# Nanobody substitutions at the surface of UPF0102 protein GX554_04460

The target is the bacterial UPF0102 protein GX554_04460.

Target sequence: MDKRSKGAAGEELAVRYLKKRRYKILCRNFRTKSGEIDIIASKNNATVFIEVKLRNSASFGYPYEAVDKTKATHLQKTALAYLIQNNLSESPCKFEIVSILKDGDEYKIDIIPLDL

Starting nanobody, numbered sequentially along the chain: QVQLQESGGGLVQPGGSLRLSCAASGLTLSNYNMGWFRQAPGKEREFVAMILWILGRTDYADSVKGRFTISRDNGKNTVYLQMDSLKPEDTAVYYCAARAGGIGGIRGPSKVDSWGQGTQVTVSS

Every structure and outcome below reflects a computer prediction of the interface rather than a laboratory measurement.

## CDR2 and the target's helix and strand

The first design combines W53R and I54L in CDR2 with R99N in CDR3. Binder Trp53 rests on target Cys93 and Phe95, Ile54 on the helix at Gln76 and Leu80, and Arg99 forms a salt bridge with Glu90. The substitutions are predicted to boost binding, and this design becomes the baseline. Arg53 hydrogen-bonds to the Cys93 backbone, while Leu54 reaches from Gln76 to Cys93 and Phe95. These gains may outweigh the loss of the salt bridge.

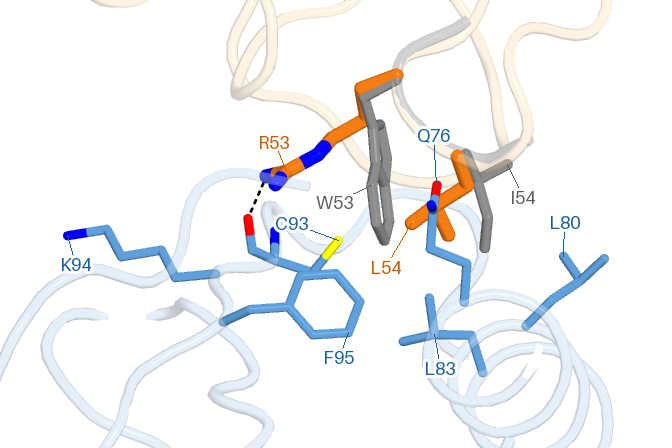
I54L and W53R near target Gln76, Leu80, Cys93 and Phe95, with old side chains gray, new ones orange and target residues blue. Here and below, any dashes link polar atoms that lie close in one sampled model; the text goes by what most predictions agree on, which may be fewer bonds.

S30A, L54E and G101S alter that leucine and two peripheral residues: CDR1 Ser30 grazes target Asp115 and Leu116, and CDR3 Gly101 grazes the Glu90–Pro92 loop. The predicted effect is strongly negative, and no reliable binding mode emerges. Placing glutamate's charge against nonpolar Cys93 and Phe95 is a plausible cause.

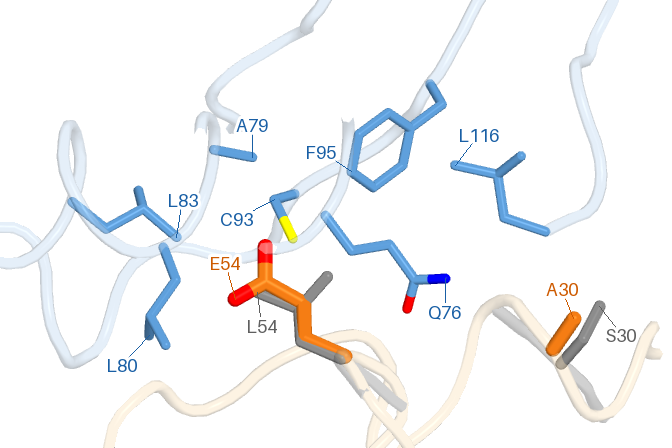
L54E and S30A, overlaid on the earlier pose, near target Gln76, Cys93, Phe95 and Leu116.

The next design pairs S30Y, at the serine skimming target Asp115, with N99R, at an asparagine that has no lasting contact. The pair is computed to be favorable, and both enter the baseline. Tyr30 lies against Asp115 and hydrogen-bonds to it, Arg99 recovers the salt bridge with Glu90, and Arg53 now touches Phe95. Longer side chains probably help by reaching these acidic residues, though their shares cannot be separated.

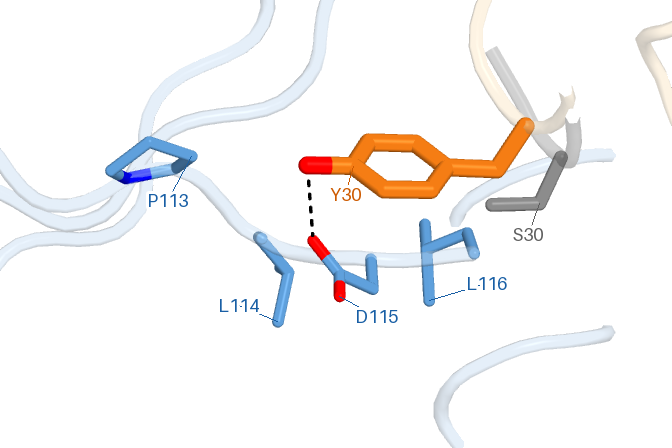
S30Y beside target Pro113, Leu114, Asp115 and Leu116.

## CDR2, CDR3 and the Ser89–Pro92 loop

L54F, L55P and I103L change a group of aliphatic binder residues. Leu54 lies across target Gln76, Leu80, Cys93 and Phe95. Leu55 covers Thr73, Gln76 and Lys77, with a backbone hydrogen bond to Gln76. Ile103 contacts Leu80, Leu83 and Ile84 and pairs its backbone with that of Ser89. The combination is predicted to diminish binding sharply, leaving the pose uncertain. Proline lacks an amide hydrogen and restricts the backbone, so it may disturb the bond to Gln76.

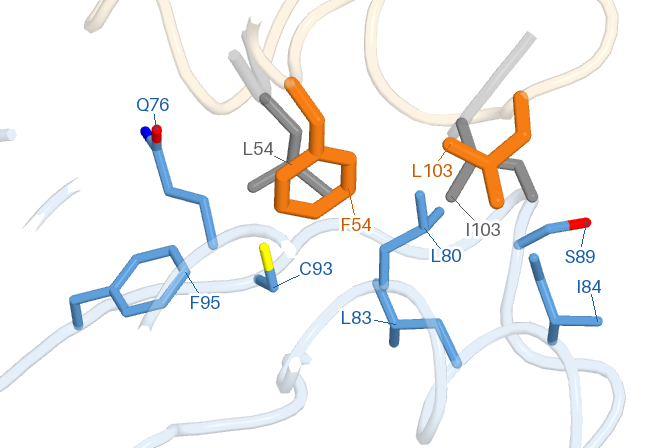
L54F and I103L among target Gln76, Leu80, Leu83, Ile84, Ser89 and Phe95.

In R53Y, G101W and G102P, the substitutions fall on the arginine bonded to target Cys93 and on the CDR3 glycines. Gly101 only brushes the target loop, whereas Gly102 makes a backbone hydrogen bond with Glu90. This design is computed to be highly unfavorable and has no dependable pose. Glycine permits close approaches and backbone angles that tryptophan and proline may not.

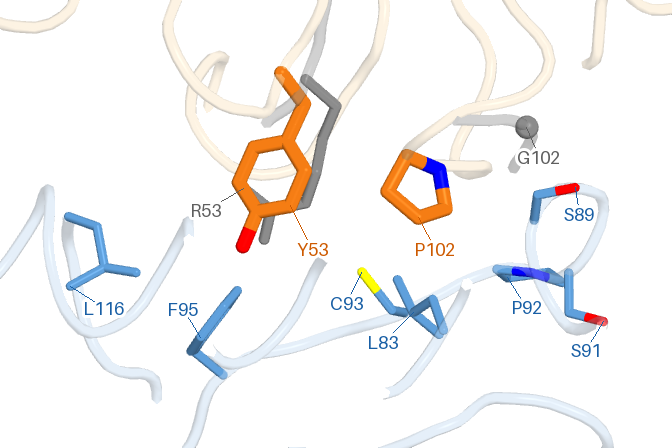
R53Y and G102P near target Ser89, Ser91, Pro92, Cys93 and Phe95.

R53Y recurs with G102L and I103L, which replace the binder residues whose backbones bond to target Glu90 and Ser89. Again the predicted effect is strongly negative, without a trustworthy pose. A side chain at position 102 could crowd this backbone pairing, although the tyrosine or Leu103 may also be responsible.

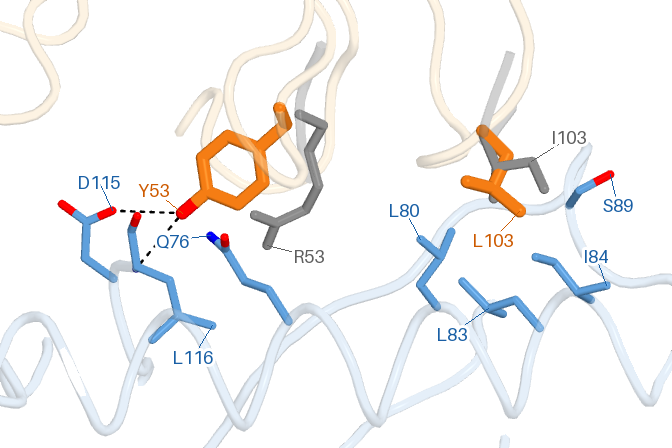
I103L and R53Y with target Gln76, Leu80, Leu83, Ile84 and Ser89.

Another design alters the same contacts with target Cys93, Glu90 and Ser89 through R53W, G102L and I103D. It is predicted to diminish binding greatly, and its placement is unresolved. Trp53 is accommodated in the starting design, so suspicion falls on CDR3, particularly on an aspartate facing the hydrophobic Leu80, Leu83 and Ile84.

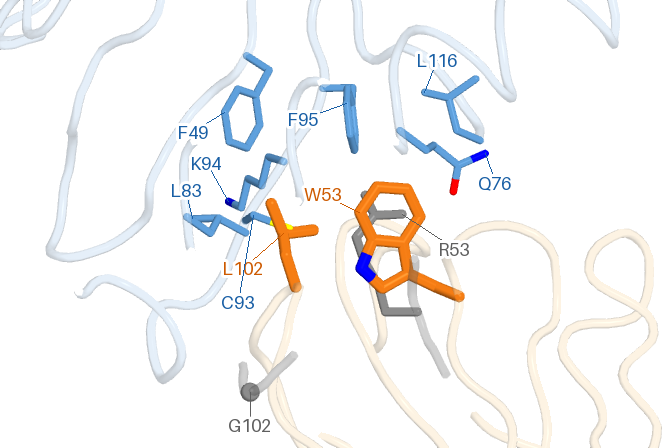
R53W and G102L, overlaid on the earlier pose, near target Leu83, Cys93, Lys94 and Phe95.

## CDR1 and the packing around Phe95

N31D and L54I change a CDR1 asparagine in marginal contact with target Cys93 and Lys94, and the leucine spanning helix and strand. The computed result is very unfavorable. Asp31 remains marginal, and Ile54 keeps Cys93 and Phe95 but releases Gln76 and Leu80. The hydrogen bonds of binder Tyr30 and Arg53 also disappear. Isoleucine branches closer to the backbone than leucine and may be less able to cover both surfaces.

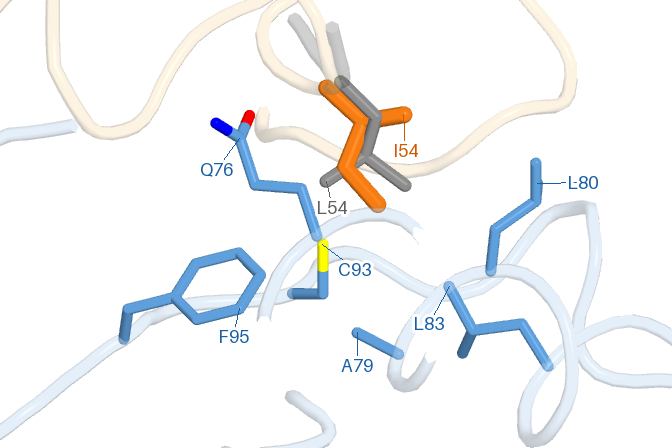
L54I among target Gln76, Leu80, Leu83, Cys93 and Phe95.

Y30W and I103L replace the tyrosine bonded to target Asp115 and the isoleucine seated on Leu80, Leu83, Ile84 and Ser89. Their predicted effect is strongly negative. Trp30 moves to Gln76, Phe95 and Leu116, while Leu103 loses Ile84 and the backbone bond to Ser89. Binder Arg53 trades its Cys93 bond for one to Ser91. New hydrogen bonds from binder Asn31 and Leu54 apparently do not compensate for this rearrangement.

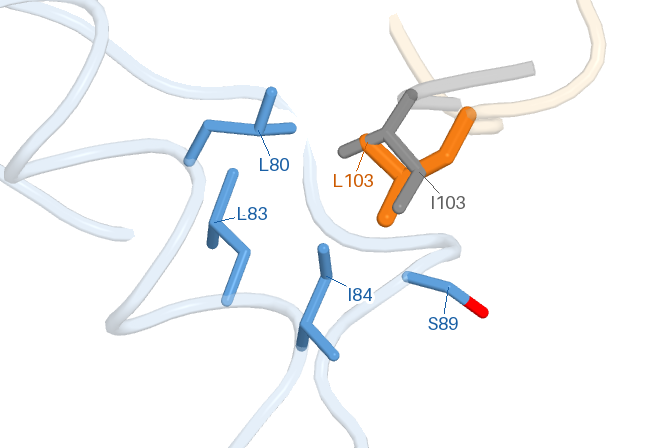
I103L against target Leu80, Leu83, Ile84 and Ser89.

L55A and R99T shorten the leucine on target Thr73, Gln76 and Lys77 and the arginine paired with Glu90. The design is predicted to diminish binding. Ala55 retains only Gln76, including the backbone bond, and Thr99 finds no stable partner. The nanobody shifts, with Tyr30 leaving Asp115 for Cys93, Phe95 and Leu116, and Arg53 losing its bond to Cys93. Reduced coverage of the helix and the missing salt bridge probably both contribute.

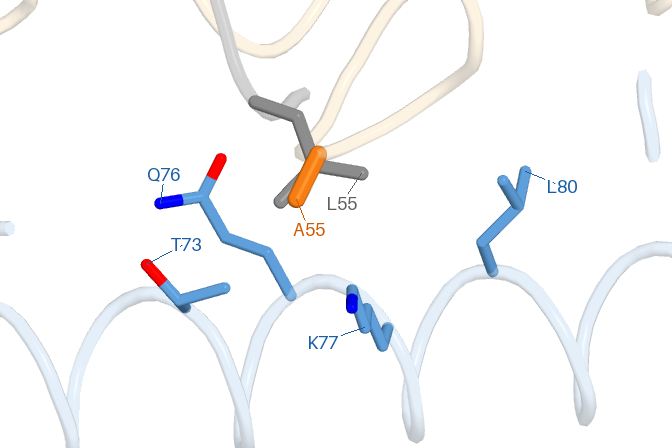
L55A beside target Thr73, Gln76, Lys77 and Leu80.

With Y30S, L54F and L55I, the design changes the binder's contact with target Asp115 and both CDR2 leucines on the helix. It is computed to be highly unfavorable. Phe54 packs broadly, adding Leu83 and a backbone bond to Gln76, but Ile55 touches only Lys77 and Ser30 makes little contact. Binder Arg53 turns from Cys93 to Ser89 and Ser91, and Ile103 loses its backbone bond. The larger ring may gain its packing by displacing its neighbors.

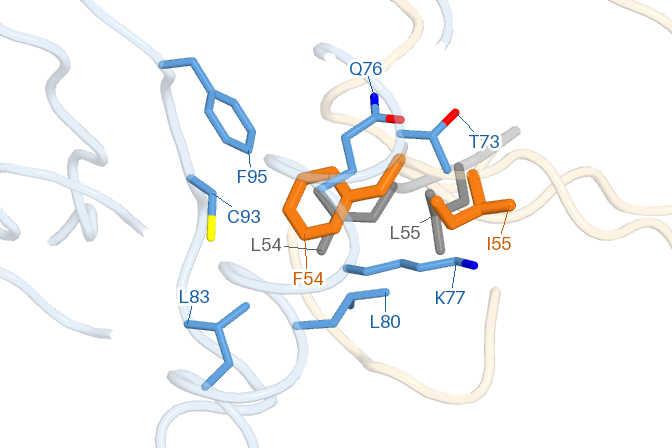
L54F and L55I against target Thr73, Gln76, Lys77, Leu80, Cys93 and Phe95.

L54V and L55Y revisit those leucines, together with K111Q at a CDR3 lysine that scarcely reaches target Glu90. The predicted effect is steeply negative, and no convincing pose is found. Valine may be too short to join helix and strand, while tyrosine may fit poorly over Thr73 and Lys77.

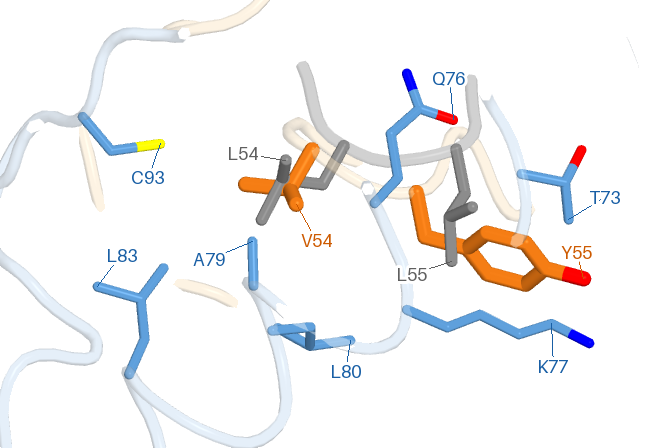
L54V and L55Y near target Thr73, Gln76, Lys77, Leu80 and Cys93.

## The Cys93 backbone and neighboring contacts

L29I, R53Q and D113E follow. Binder Leu29 and Asp113 have no persistent target contact, whereas Arg53 bonds to the Cys93 backbone and packs against Cys93 and Phe95. This set is predicted to boost binding and is carried forward as the baseline. Gln53 keeps the hydrogen bond without the packing, and Ile29 and Glu113 stay off the target. Binder framework residue Asn74 takes over the Asp115 hydrogen bond from Tyr30. A smaller, neutral donor may suit the strand, but the contacts do not clearly explain the gain.

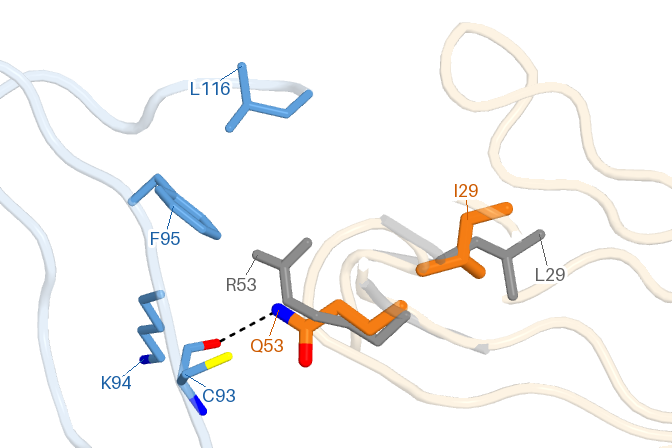
R53Q and L29I with target Cys93, Lys94, Phe95 and Leu116.

L54M, R57Y and R99N affect the leucine between helix and strand, a CDR2 arginine just brushing target Leu80, and the salt bridge to Glu90. The outcome is computed to be very unfavorable, with no reliable pose. Because Asn99 appears in an earlier improved design, the flexible methionine or the new tyrosine seems a likelier cause.

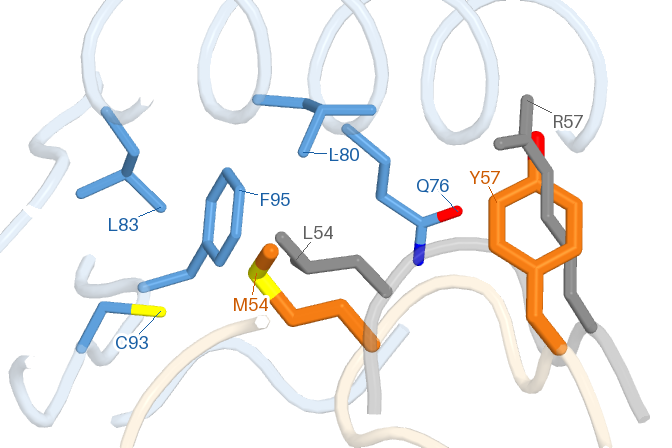
L54M and R57Y near target Gln76, Leu80, Leu83, Cys93 and Phe95.

L55G, R99Y and G102S replace the binder's cover over target Thr73 and Lys77, its partner for Glu90, and a glycine now only lightly touching Ser89–Ser91. They are predicted to diminish binding severely, and the pose is ill defined. Removing the leucine side chain and the positive charge together may loosen both the helix and loop contacts.

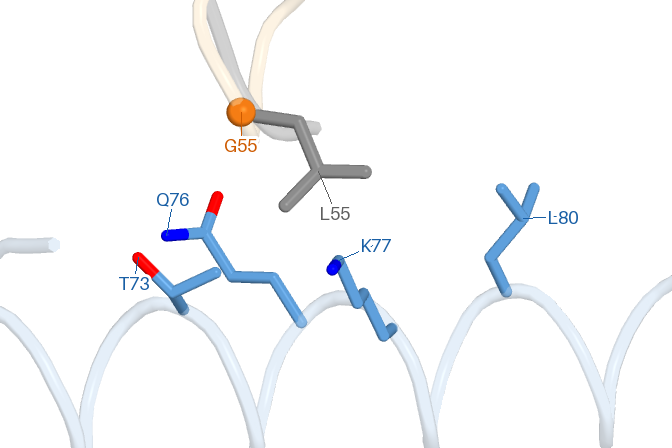
L55G, overlaid on the earlier pose, beside target Thr73, Gln76, Lys77 and Leu80.

In N31F, Q53L and A100I, binder Asn31 starts at the fringe of target Cys93 and Lys94, Gln53 bonds to the Cys93 backbone, and CDR3 Ala100 rests on Pro92. The predicted effect is strongly negative, and no credible complex results. A leucine side chain cannot supply glutamine's hydrogen bond, and added bulk at positions 31 and 100 may crowd the strand and loop.

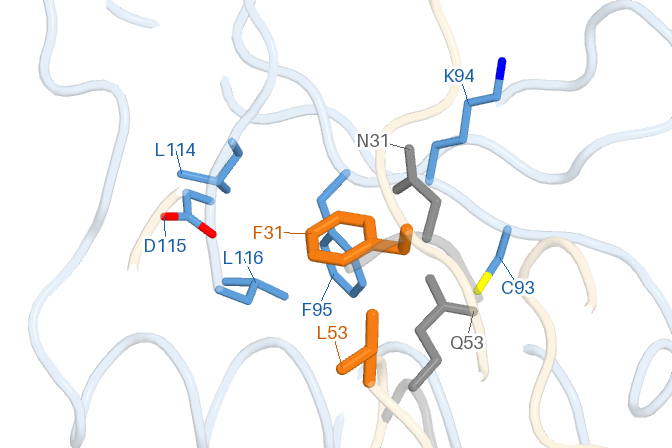
N31F and Q53L near target Cys93, Lys94, Phe95 and Asp115.

L54V, L55Q and G101Y alter the leucines covering target Thr73 to Leu80 and the glycine skirting Glu90–Pro92. This design is computed to be highly unfavorable, and its orientation remains uncertain. A shorter residue at 54 and a polar one at 55 plausibly weaken the packing, while tyrosine may obstruct the approach of CDR3.

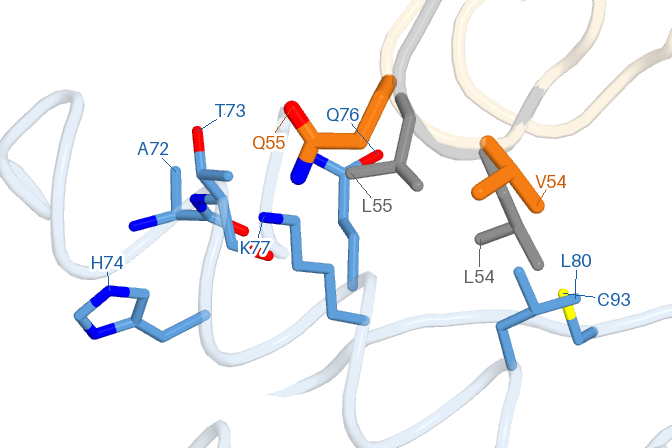
L55Q and L54V, overlaid on the earlier pose, near target Thr73, Gln76, Lys77 and Leu80.

Y30F removes the hydroxyl from the ring lying on target Asp115, and L54I reshapes the residue on Gln76, Leu80, Cys93 and Phe95. The pair is predicted to diminish binding substantially. Phe30 moves to Phe95, Leu114 and Leu116, and Ile54 keeps only Gln76 and Cys93. Binder Asn31 and Gln53 gain strand contacts, but Leu55 loses Thr73, and Ile103 loses Ile84 and its bond to Ser89. The more hydrophobic ring may draw the nanobody toward the strand at the expense of the helix.

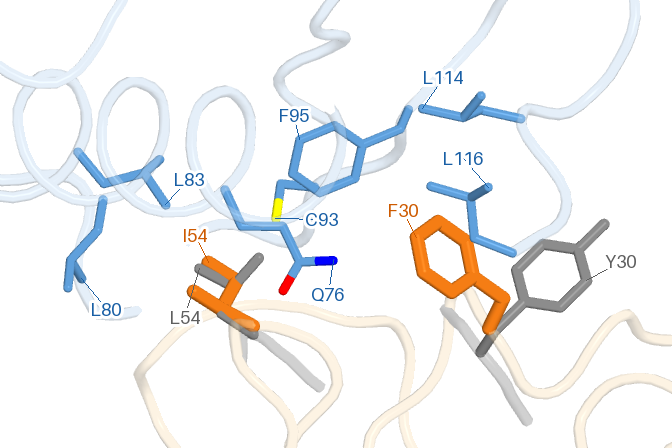
L54I and Y30F among target Gln76, Leu80, Cys93, Phe95, Leu114 and Leu116.

## The interface as a whole

The best design is the baseline established by L29I, R53Q and D113E. It differs from the start by L29I, S30Y, W53Q, I54L and D113E, has a confidently modelled interface, and is predicted to bind far better.

Final sequence: QVQLQESGGGLVQPGGSLRLSCAASGLTIYNYNMGWFRQAPGKEREFVAMILQLLGRTDYADSVKGRFTISRDNGKNTVYLQMDSLKPEDTAVYYCAARAGGIGGIRGPSKVESWGQGTQVTVSS

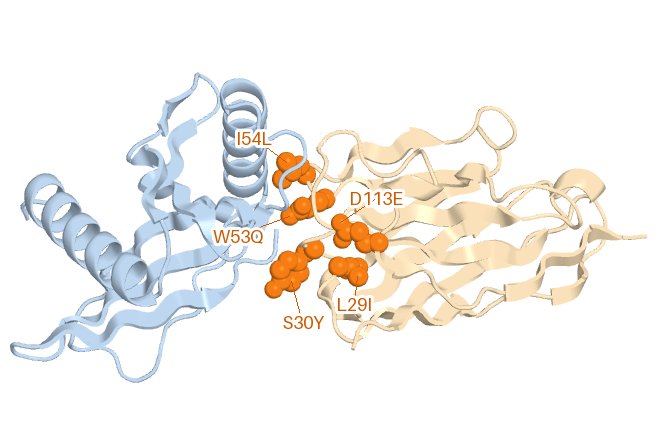
The final complex, with the target pale blue, the binder pale orange and side chains that differ from the start as orange spheres.

Because substitutions always come in groups, each positional preference is an inference. The predictions favor a closely fitted aliphatic core: binder Leu54 across target Gln76, Leu80, Cys93 and Phe95, Leu55 over Thr73, Gln76 and Lys77, and Ile103 on Leu80, Leu83 and Ile84. Backbone hydrogen bonds from Leu55 to Gln76 and from Ile103 to Ser89 accompany this packing.

Around that core, they favor a polar donor at binder position 53, glutamine or arginine, for the target's Cys93 backbone. Tyr30 and Asn74 meet target Asp115, and Arg99 offers a useful, though apparently dispensable, positive charge to Glu90. Small residues at binder positions 100 to 102 suit the target loop around Pro92.

The predictions argue against charge or proline in the core, bulk at the CDR3 glycines, and rings at position 30 that drift toward Phe95. Even exchanges between leucine and isoleucine at positions 54, 55 and 103 warrant caution, since this surface appears to select for side-chain shape as well as hydrophobicity.